Scientist: The target is a MerR family transcriptional regulator from Erysipelotrichales, possibly a single domain of it.

Target sequence: MEYTIKEVTKKYNLSASTLRYYEKEGLLPKIKKNQSNQRVYDDDDLSWLDIIMCMRKTGMTIAYIKNYIELCQEGDNTINQRYEIFLKQKEILLLQQQELEKNIETVNYKINLYKEKLLK

Starting minibinder: GLEEALHRLGGISPAEIRRMKRVIEAQRTEDDALFALLAFLENNGVYPEDEEFFQVVIRFAKQTFRDYMRRNNQ

Predicted starting complex, target first:
């Protein structure tokens, strides 16, 4: 199935220039053009966009996602490397979670301090 | 430099450049800064179709973000 740039930008809430940047950086295969010289996207392109959006939500850089996509395109001999990418990202996220939990405890201390003052 | 190129290639005024910097500096990552700037320009009717202009916009976003992060990291 073929999709227009307007349909894709609306679906993913992306600017057209962001899609052009993804194409330029090699995250999307070379985009096809129709008989009117307009860019068209297929289901494979949307599958890559789904992956890109998911990985960005976990905090990965575009450069890191490009590396992941390249590994996917090389075939099954890179599965271990792909696994390692997500293990490392999970470690990063867990450290960020730990720091957030410390910050919440600091705020909780202040909340309890003023809660006691208000009970007087 | 990059601000002169933005004006020459895209007609971007000094006031618009200040707005672009504020958009970039509000972001947490370099990639987000670029995408926020690209969306901002598009919402203001600026579409960097020309390749040279597009590259200047990309470089401006990244350099402005990196400069901002350096100032705040002392």
């Amino acid at each position: 199935m073929e999709y227009t740039i307007k349909e894709v930008t609306k679906k993913y809430n992306l600017s057209a220039s962001t899609l052009r940047y993804y194409e330029k950086e090699g995250l999307l295969p070379k985009i096809k053009k129709n008989q009117s010289n307009q860019r068209v996207y297929d289901d494979d392109d949307l599958s890559w966009l789904d992956i890109i959006m998911c990985m960005r939500k976990t905090g990965m850089t575009i450069a890191y996602i490009k590396n992941y996509i390249e590994l996917c395109q090389e075939g099954d001999n890179t599965i271990n490397q792909r696994y390692e990418i997500f293990l490392k990202q999970k470690e990063i996220l867990l450290l960020q979670q730990q720091e957030l939990e410390k910050n919440i405890e600091t705020v909780n201390y202040k909340i309890n301090l003023y809660k006691e003052k208000l009970l007087k | 430099g990059l601000e002169e190129a933005l004006h020459r290639l895209g007609g971007i005024s000094p006031a618009e450049i200040r707005r672009m910097k504020r958009v970039i500096e509000a972001q947490r990552t370099e990639d987000d800064a670029l995408f926020a700037l690209l969306a901002f320009l598009e919402n203001n009717g600026v579409y960097p179709e020309d390749e040279e202009f597009f590259q200047v916009v990309i470089r401006f976003a990244k350099q402005t973000f990196r400069d901002y992060m350096r100032r705040n990291n002392q």

Every statement about binding here comes from a prediction, with structures and outcomes alike computed rather than measured.

What happens when the binder goes from phenylalanine 54 to valine?

Colleague: That design comes out far behind the starting one in the prediction. Phe54, on the binder's fourth helix, lies against the target's Arg20, Tyr21 and Lys24. With valine, the binder cannot be placed reliably. Valine is probably too short to cover the tyrosine ring and the long stems of those basic residues. The starting design remains the template.

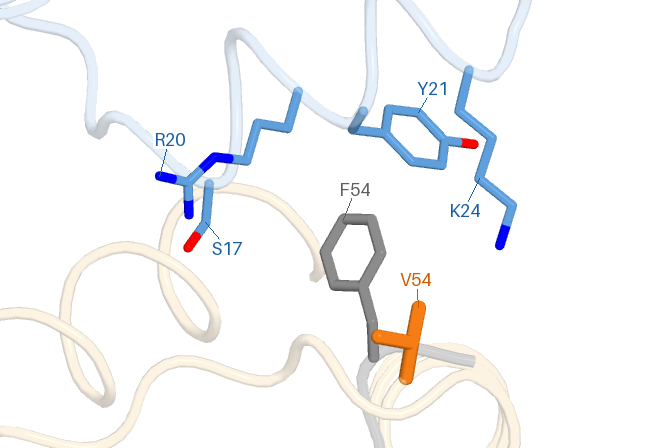
Phenylalanine 54 to valine near the target's Arg20, Tyr21 and Lys24, with the old side chain gray, the new one orange and target residues blue. The close-ups each come from a single predicted structure, whose polar contacts are dashed; the discussion ignores those that don't recur across predictions.

Scientist: How about leucine 34 to isoleucine together with glutamate 42 to methionine?

Colleague: The pair is predicted to destabilize the complex severely, and is dropped. Both positions are on the binder's third helix. Leu34 rests on the target's Tyr21, while Glu42 touches Ser15 and Ala16 and hydrogen-bonds to the backbone of Ala16 and Ser17. Methionine is a poor substitute for such a hydrogen-bond acceptor, but the new binding arrangement is uncertain and either substitution could be responsible.

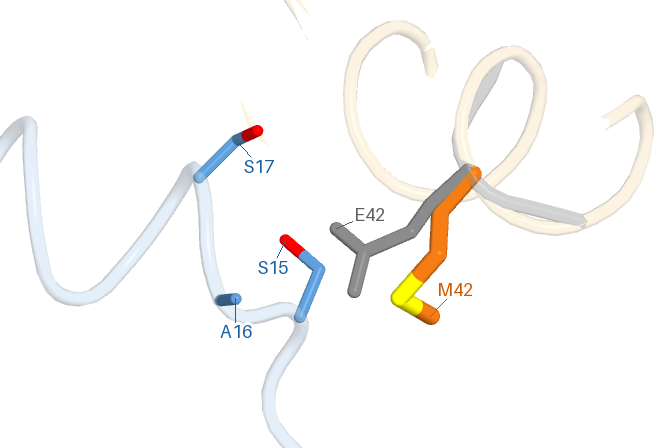
Glutamate 42 to methionine, overlaid on the template's pose, beside the target's Ser15, Ala16 and Ser17.

Scientist: And glutamate 42 to methionine with proline 48 to arginine?

Colleague: This is predicted to be highly damaging, so the template stays. Pro48 sits in a binder loop, where its backbone hydrogen-bonds to the target's Arg20. Arginine could loosen that loop and bring positive charge near Arg20, on top of the loss of the Glu42 carboxylate. With no dependable model of the complex, those are only possibilities.

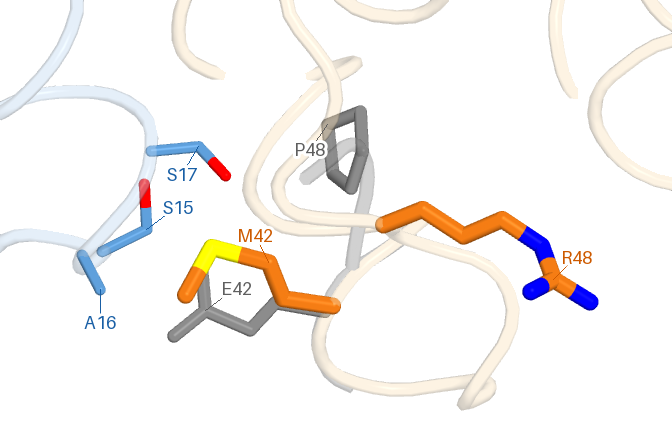
Glutamate 42 to methionine and proline 48 to arginine, overlaid on the template's pose, with the target's Ser15, Ala16 and Ser17.

Scientist: What about leucine 38 to valine plus glutamate 42 to glutamine?

Colleague: The prediction puts it far behind, with no clear binding position, and neither is kept. In the template, Leu38 on the third helix meets the target's Ser17. Valine shortens that reach and suits a helix less well. Glutamine preserves the size of Glu42 but removes its charge, which may matter beside the backbone NH groups at the start of a target helix. The two effects cannot be separated.

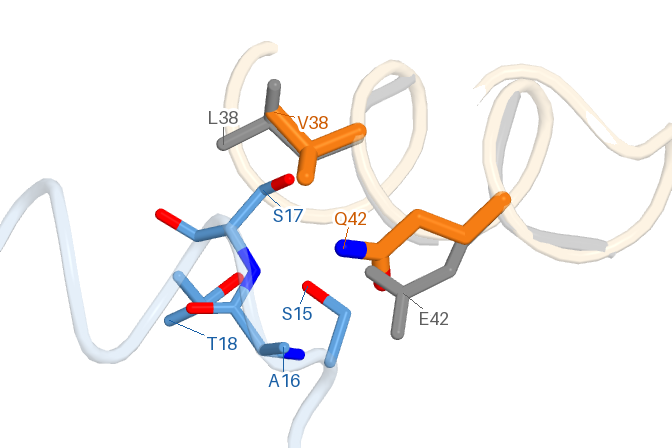
Leucine 38 to valine and glutamate 42 to glutamine, overlaid on the template's pose, near the target's Ser15, Ala16, Ser17 and Thr18.

Scientist: How does leucine 34 to isoleucine fare with leucine 38 to alanine?

Colleague: A large destabilization is predicted, and the template is unchanged. These leucines lie a turn apart, facing the target's Tyr21 and Ser17. Reshaping one and trimming the other may leave the helix poorly seated, though the modelled complex is too uncertain to show what happens to either contact.

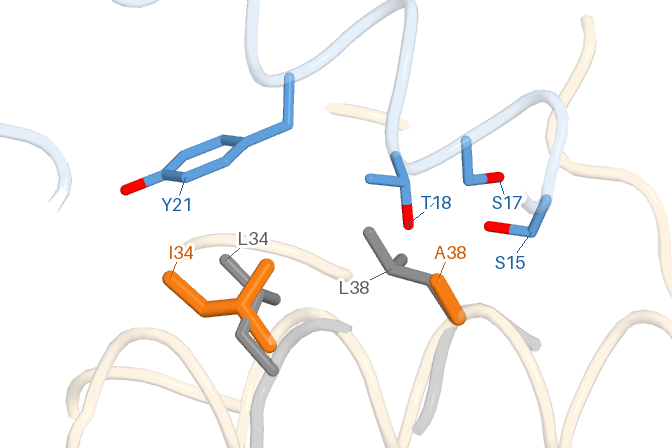
Leucine 34 to isoleucine and leucine 38 to alanine near the target's Ser17, Thr18 and Tyr21.

Scientist: And leucine 34 to isoleucine alone?

Colleague: It comes out behind in the prediction, though less so than the pairs containing it, and is discarded. Ile34 still touches the target's Tyr21. Elsewhere, the binder's Glu42 stops resting against Ala16, its Glu51 loses a salt bridge to Lys24, and its Lys62 loses a hydrogen bond to Tyr21. Isoleucine branches closer to the backbone, which may shift the fit. The milder result also suggests that methionine at 42 and alanine at 38 each added harm in those pairs.

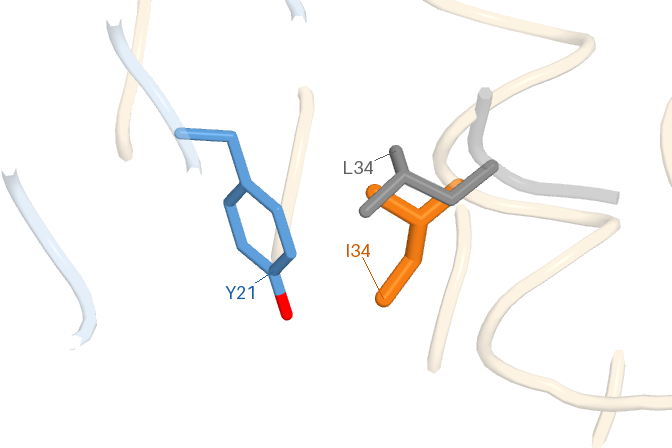
Leucine 34 to isoleucine beside the target's Tyr21.

Scientist: What does phenylalanine 35 to threonine do?

Colleague: It is predicted to be damaging and is not carried forward. From the third helix, Phe35 reaches the target's Thr18, Tyr21, Tyr22, Arg56 and Ile62. Threonine reaches only Thr18. A small, polar side chain seems a poor match for this largely hydrophobic patch.

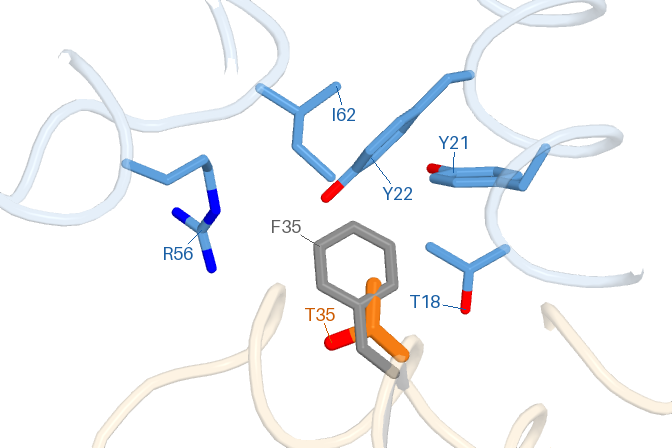
Phenylalanine 35 to threonine among the target's Thr18, Tyr21, Tyr22, Arg56 and Ile62.

Scientist: What about glutamate 49 to asparagine?

Colleague: That is predicted to be tolerated, with no real gain, so the template keeps glutamate. This loop residue hydrogen-bonds to the target's Arg20 through its backbone, and asparagine does the same. That probably explains why losing the charge matters so little.

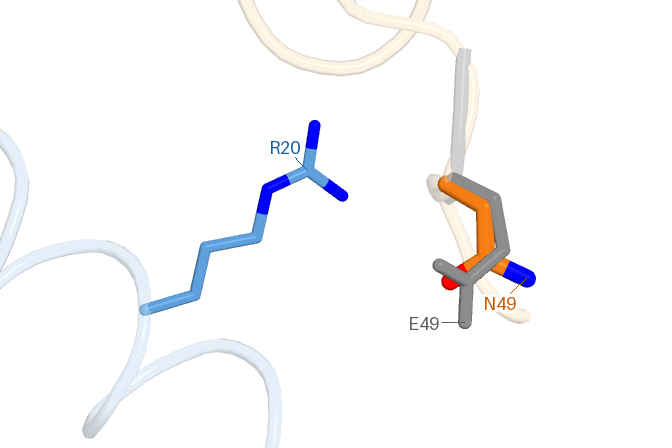
Glutamate 49 to asparagine beside the target's Arg20.

Scientist: And phenylalanine 54 to aspartate?

Colleague: The design falls behind the template in the prediction and is set aside. Asp54 forms a salt bridge with the target's Arg20, but gives up the ring's contacts with Arg20, Tyr21 and Lys24. The binder's Tyr47 now touches Ser17, while its Asp31 loses a salt bridge to Arg56, Glu42 loses its packing with Ala16, and Pro48 loses its hydrogen bond to Arg20. The new charge pair apparently cannot make up for all that.

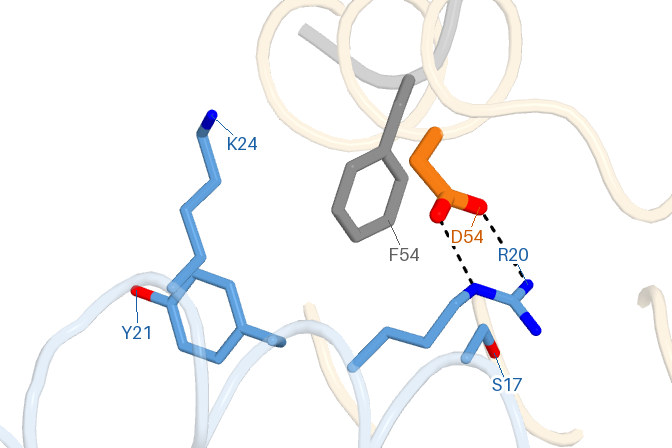
Phenylalanine 54 to aspartate near the target's Arg20, Tyr21 and Lys24.

Scientist: How about phenylalanine 54 to glutamate?

Colleague: This too is predicted to destabilize the complex, so Phe54 stays. The longer acid pairs with the target's Lys24, but Arg20 loses its backbone hydrogen bonds from the binder's Pro48 and Glu49 and its salt bridge with Glu51. Both acids fare less badly than valine, perhaps because a salt bridge offers partial compensation, yet none of them replaces the broad aromatic surface.

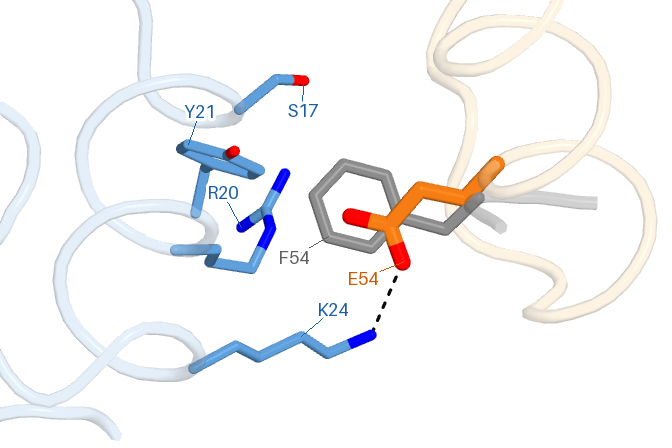
Phenylalanine 54 to glutamate near the target's Arg20, Tyr21 and Lys24.

Scientist: What happens with phenylalanine 35 to isoleucine?

Colleague: It comes out ahead in the prediction and becomes the template. Ile35 touches the target's Thr18 and Tyr22, giving up Tyr21, Arg56 and Ile62, so the contacts alone don't explain the gain. Isoleucine is branched like threonine but larger and nonpolar. That comparison suggests the site favors hydrophobic bulk without requiring a ring.

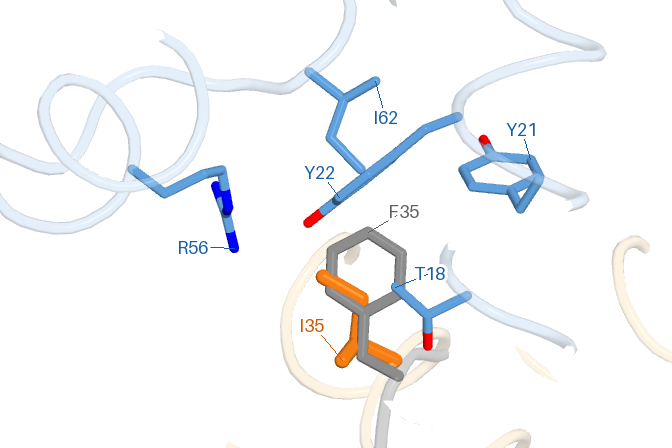
Phenylalanine 35 to isoleucine among the target's Thr18, Tyr21, Tyr22, Arg56 and Ile62.

Scientist: And aspartate 31 to lysine?

Colleague: The prediction has it strongly destabilizing the complex, and it is dropped. Asp31, on the third helix, forms a salt bridge with the target's Arg56, hydrogen-bonds to the backbone of Ile62 and also rests against that residue. The lysine design has no trustworthy binding mode. Its positive charge would likely repel Arg56, and it cannot accept a backbone hydrogen bond as aspartate can.

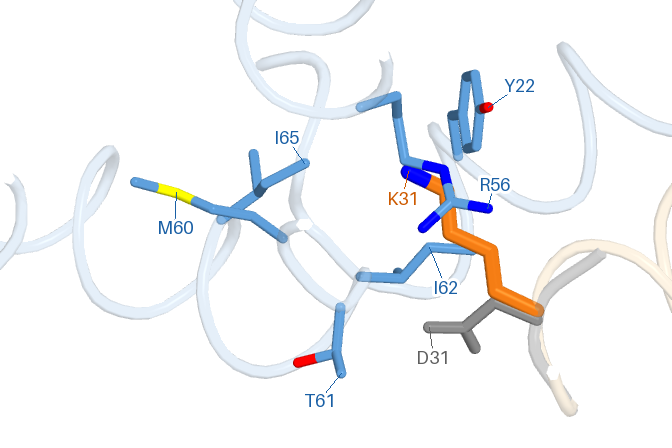
Aspartate 31 to lysine, overlaid on the template's pose, near the target's Arg56, Thr61 and Ile62.

Scientist: What about threonine 29 to asparagine with glutamine 55 to glutamate?

Colleague: Together they are predicted to be advantageous, and both enter the template. Loop position 29 only grazes the target's Arg56, before and after. On the fourth helix, Gln55 hardly reaches the target's Lys24, whereas Glu55 forms a salt bridge with it, and the binder's Ile58 now contacts Lys24 too. The added charge pair is a plausible cause, but neither substitution is tested alone.

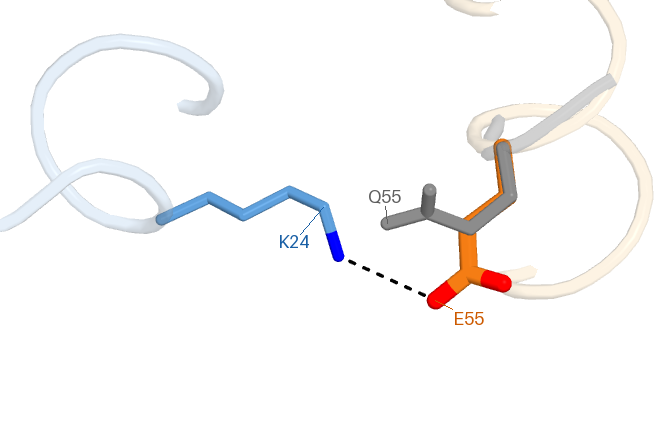
Glutamine 55 to glutamate beside the target's Lys24.

Scientist: How does glutamate 49 to aspartate fare?

Colleague: It comes out about level in the prediction, leaving the template as it is. The backbone hydrogen bond to the target's Arg20 survives. As with asparagine, the side chain seems to matter little while the loop holds its shape.

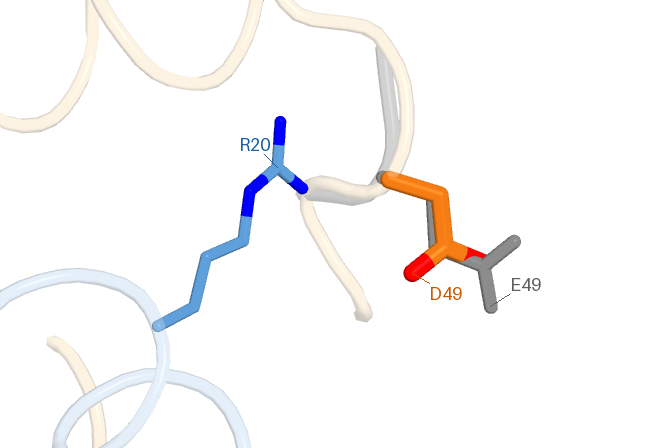
Glutamate 49 to aspartate beside the target's Arg20.

Scientist: And leucine 38 to phenylalanine?

Colleague: That is predicted to stabilize the complex, giving a new template. Leucine touches only the target's Ser17, while the ring extends to Thr18 and Tyr21 as well. The binder's Phe54 also gains contact with Ser17. In exchange, Ile35 leaves Tyr22, and Glu42 loses its packing with Ala16 and its hydrogen bond to the Ser17 backbone. Broader coverage of the target helix seems to outweigh those losses.

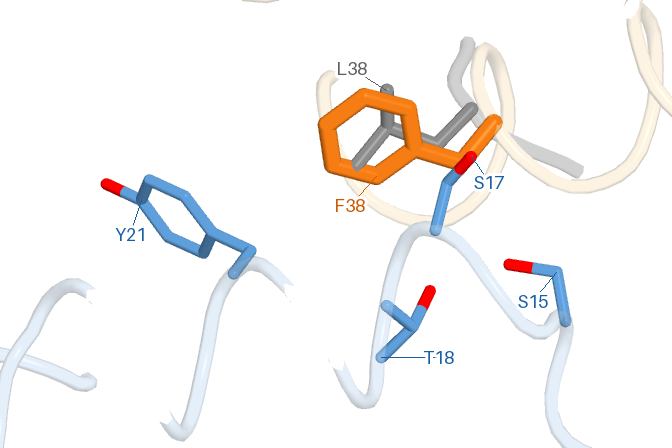
Leucine 38 to phenylalanine near the target's Ser17, Thr18 and Tyr21.

Scientist: What about glutamate 42 to lysine with glutamate 51 to isoleucine?

Colleague: Heavy damage is predicted, and both glutamates stay. In the template, Glu42 touches the target's Ser15 and hydrogen-bonds to the Ala16 backbone, while Glu51 on the fourth helix forms salt bridges with Arg20 and Lys24. The design cannot be positioned with any certainty. Reversing one charge and removing the other probably suits this basic surface poorly, though their separate shares are unknown.

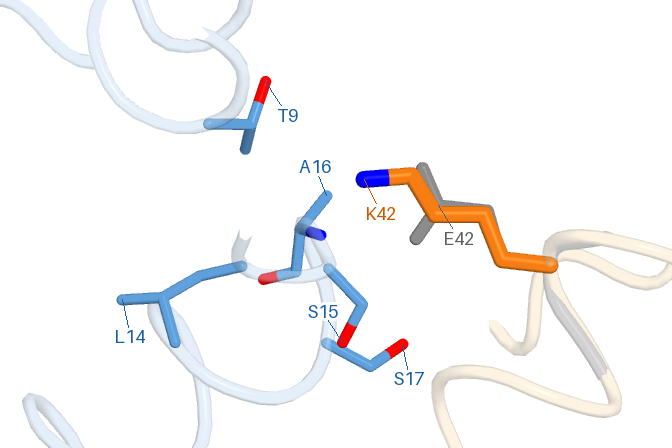
Glutamate 42 to lysine, overlaid on the template's pose, near the target's Ser15, Ala16 and Ser17.

Scientist: What does aspartate 31 to lysine do on the current template?

Colleague: Again it lands far behind in the prediction, without a reliable binding position, and is not kept. Asp31 still engages the target's Arg56 and Ile62 in the template. The gains elsewhere apparently cannot offset placing a positive charge there.

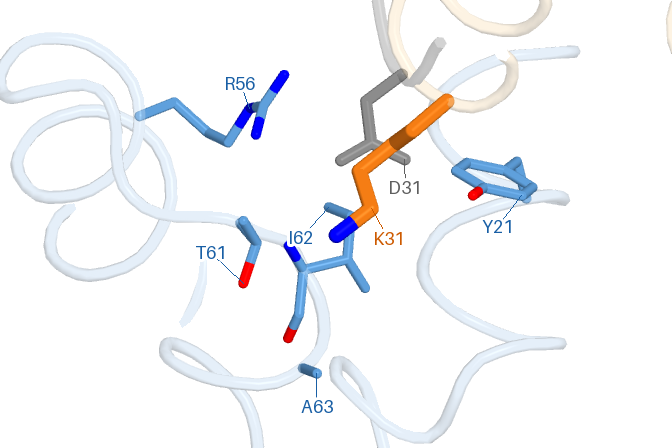
Aspartate 31 to lysine near the target's Arg56, Thr61 and Ile62.

Scientist: Which design is best overall?

Colleague: The one combining threonine 29 to asparagine, phenylalanine 35 to isoleucine, leucine 38 to phenylalanine and glutamine 55 to glutamate. It comes out far ahead of the start in the prediction, with a confidently modelled interface.

Its sequence is: GLEEALHRLGGISPAEIRRMKRVIEAQRNEDDALIALFAFLENNGVYPEDEEFFEVVIRFAKQTFRDYMRRNNQ

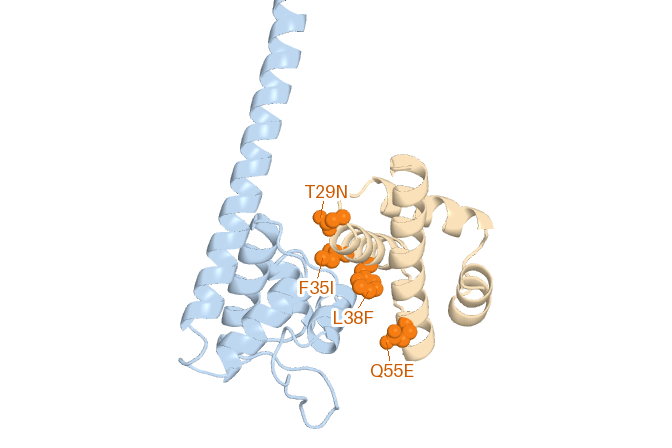
The whole final complex, with the target pale blue, the binder pale orange and the side chains that differ from the start as orange spheres.

Scientist: So what does this target want from a binder?

Colleague: The predictions favor a hydrophobic center over the target's Ser17, Thr18 and Tyr21. On the binder, that means leucine at 34, a nonpolar residue such as isoleucine at 35, and aromatic rings at 38 and 54, with Ile58 alongside and Lys62 hydrogen-bonding to Tyr21.

Around that center they favor acids. The binder's Asp31 and Asp32 face the target's Arg56, Glu42 meets the backbone at Ala16, Glu51 pairs with Arg20 and Lys24, and Glu55 with Lys24. Of these, only Asp31 is substituted alone, so the case for the others is less direct. The loop at 48 and 49 holds Arg20 through its backbone, and position 49 accepts asparagine or aspartate.

The predictions argue against a positive charge at 31, isoleucine at 34, a small polar residue at 35, and trading the ring at 54 for a smaller or acidic side chain, even one that makes a salt bridge. More tentatively, they also disfavor shrinking residue 38 or removing the acids at 42 and 51.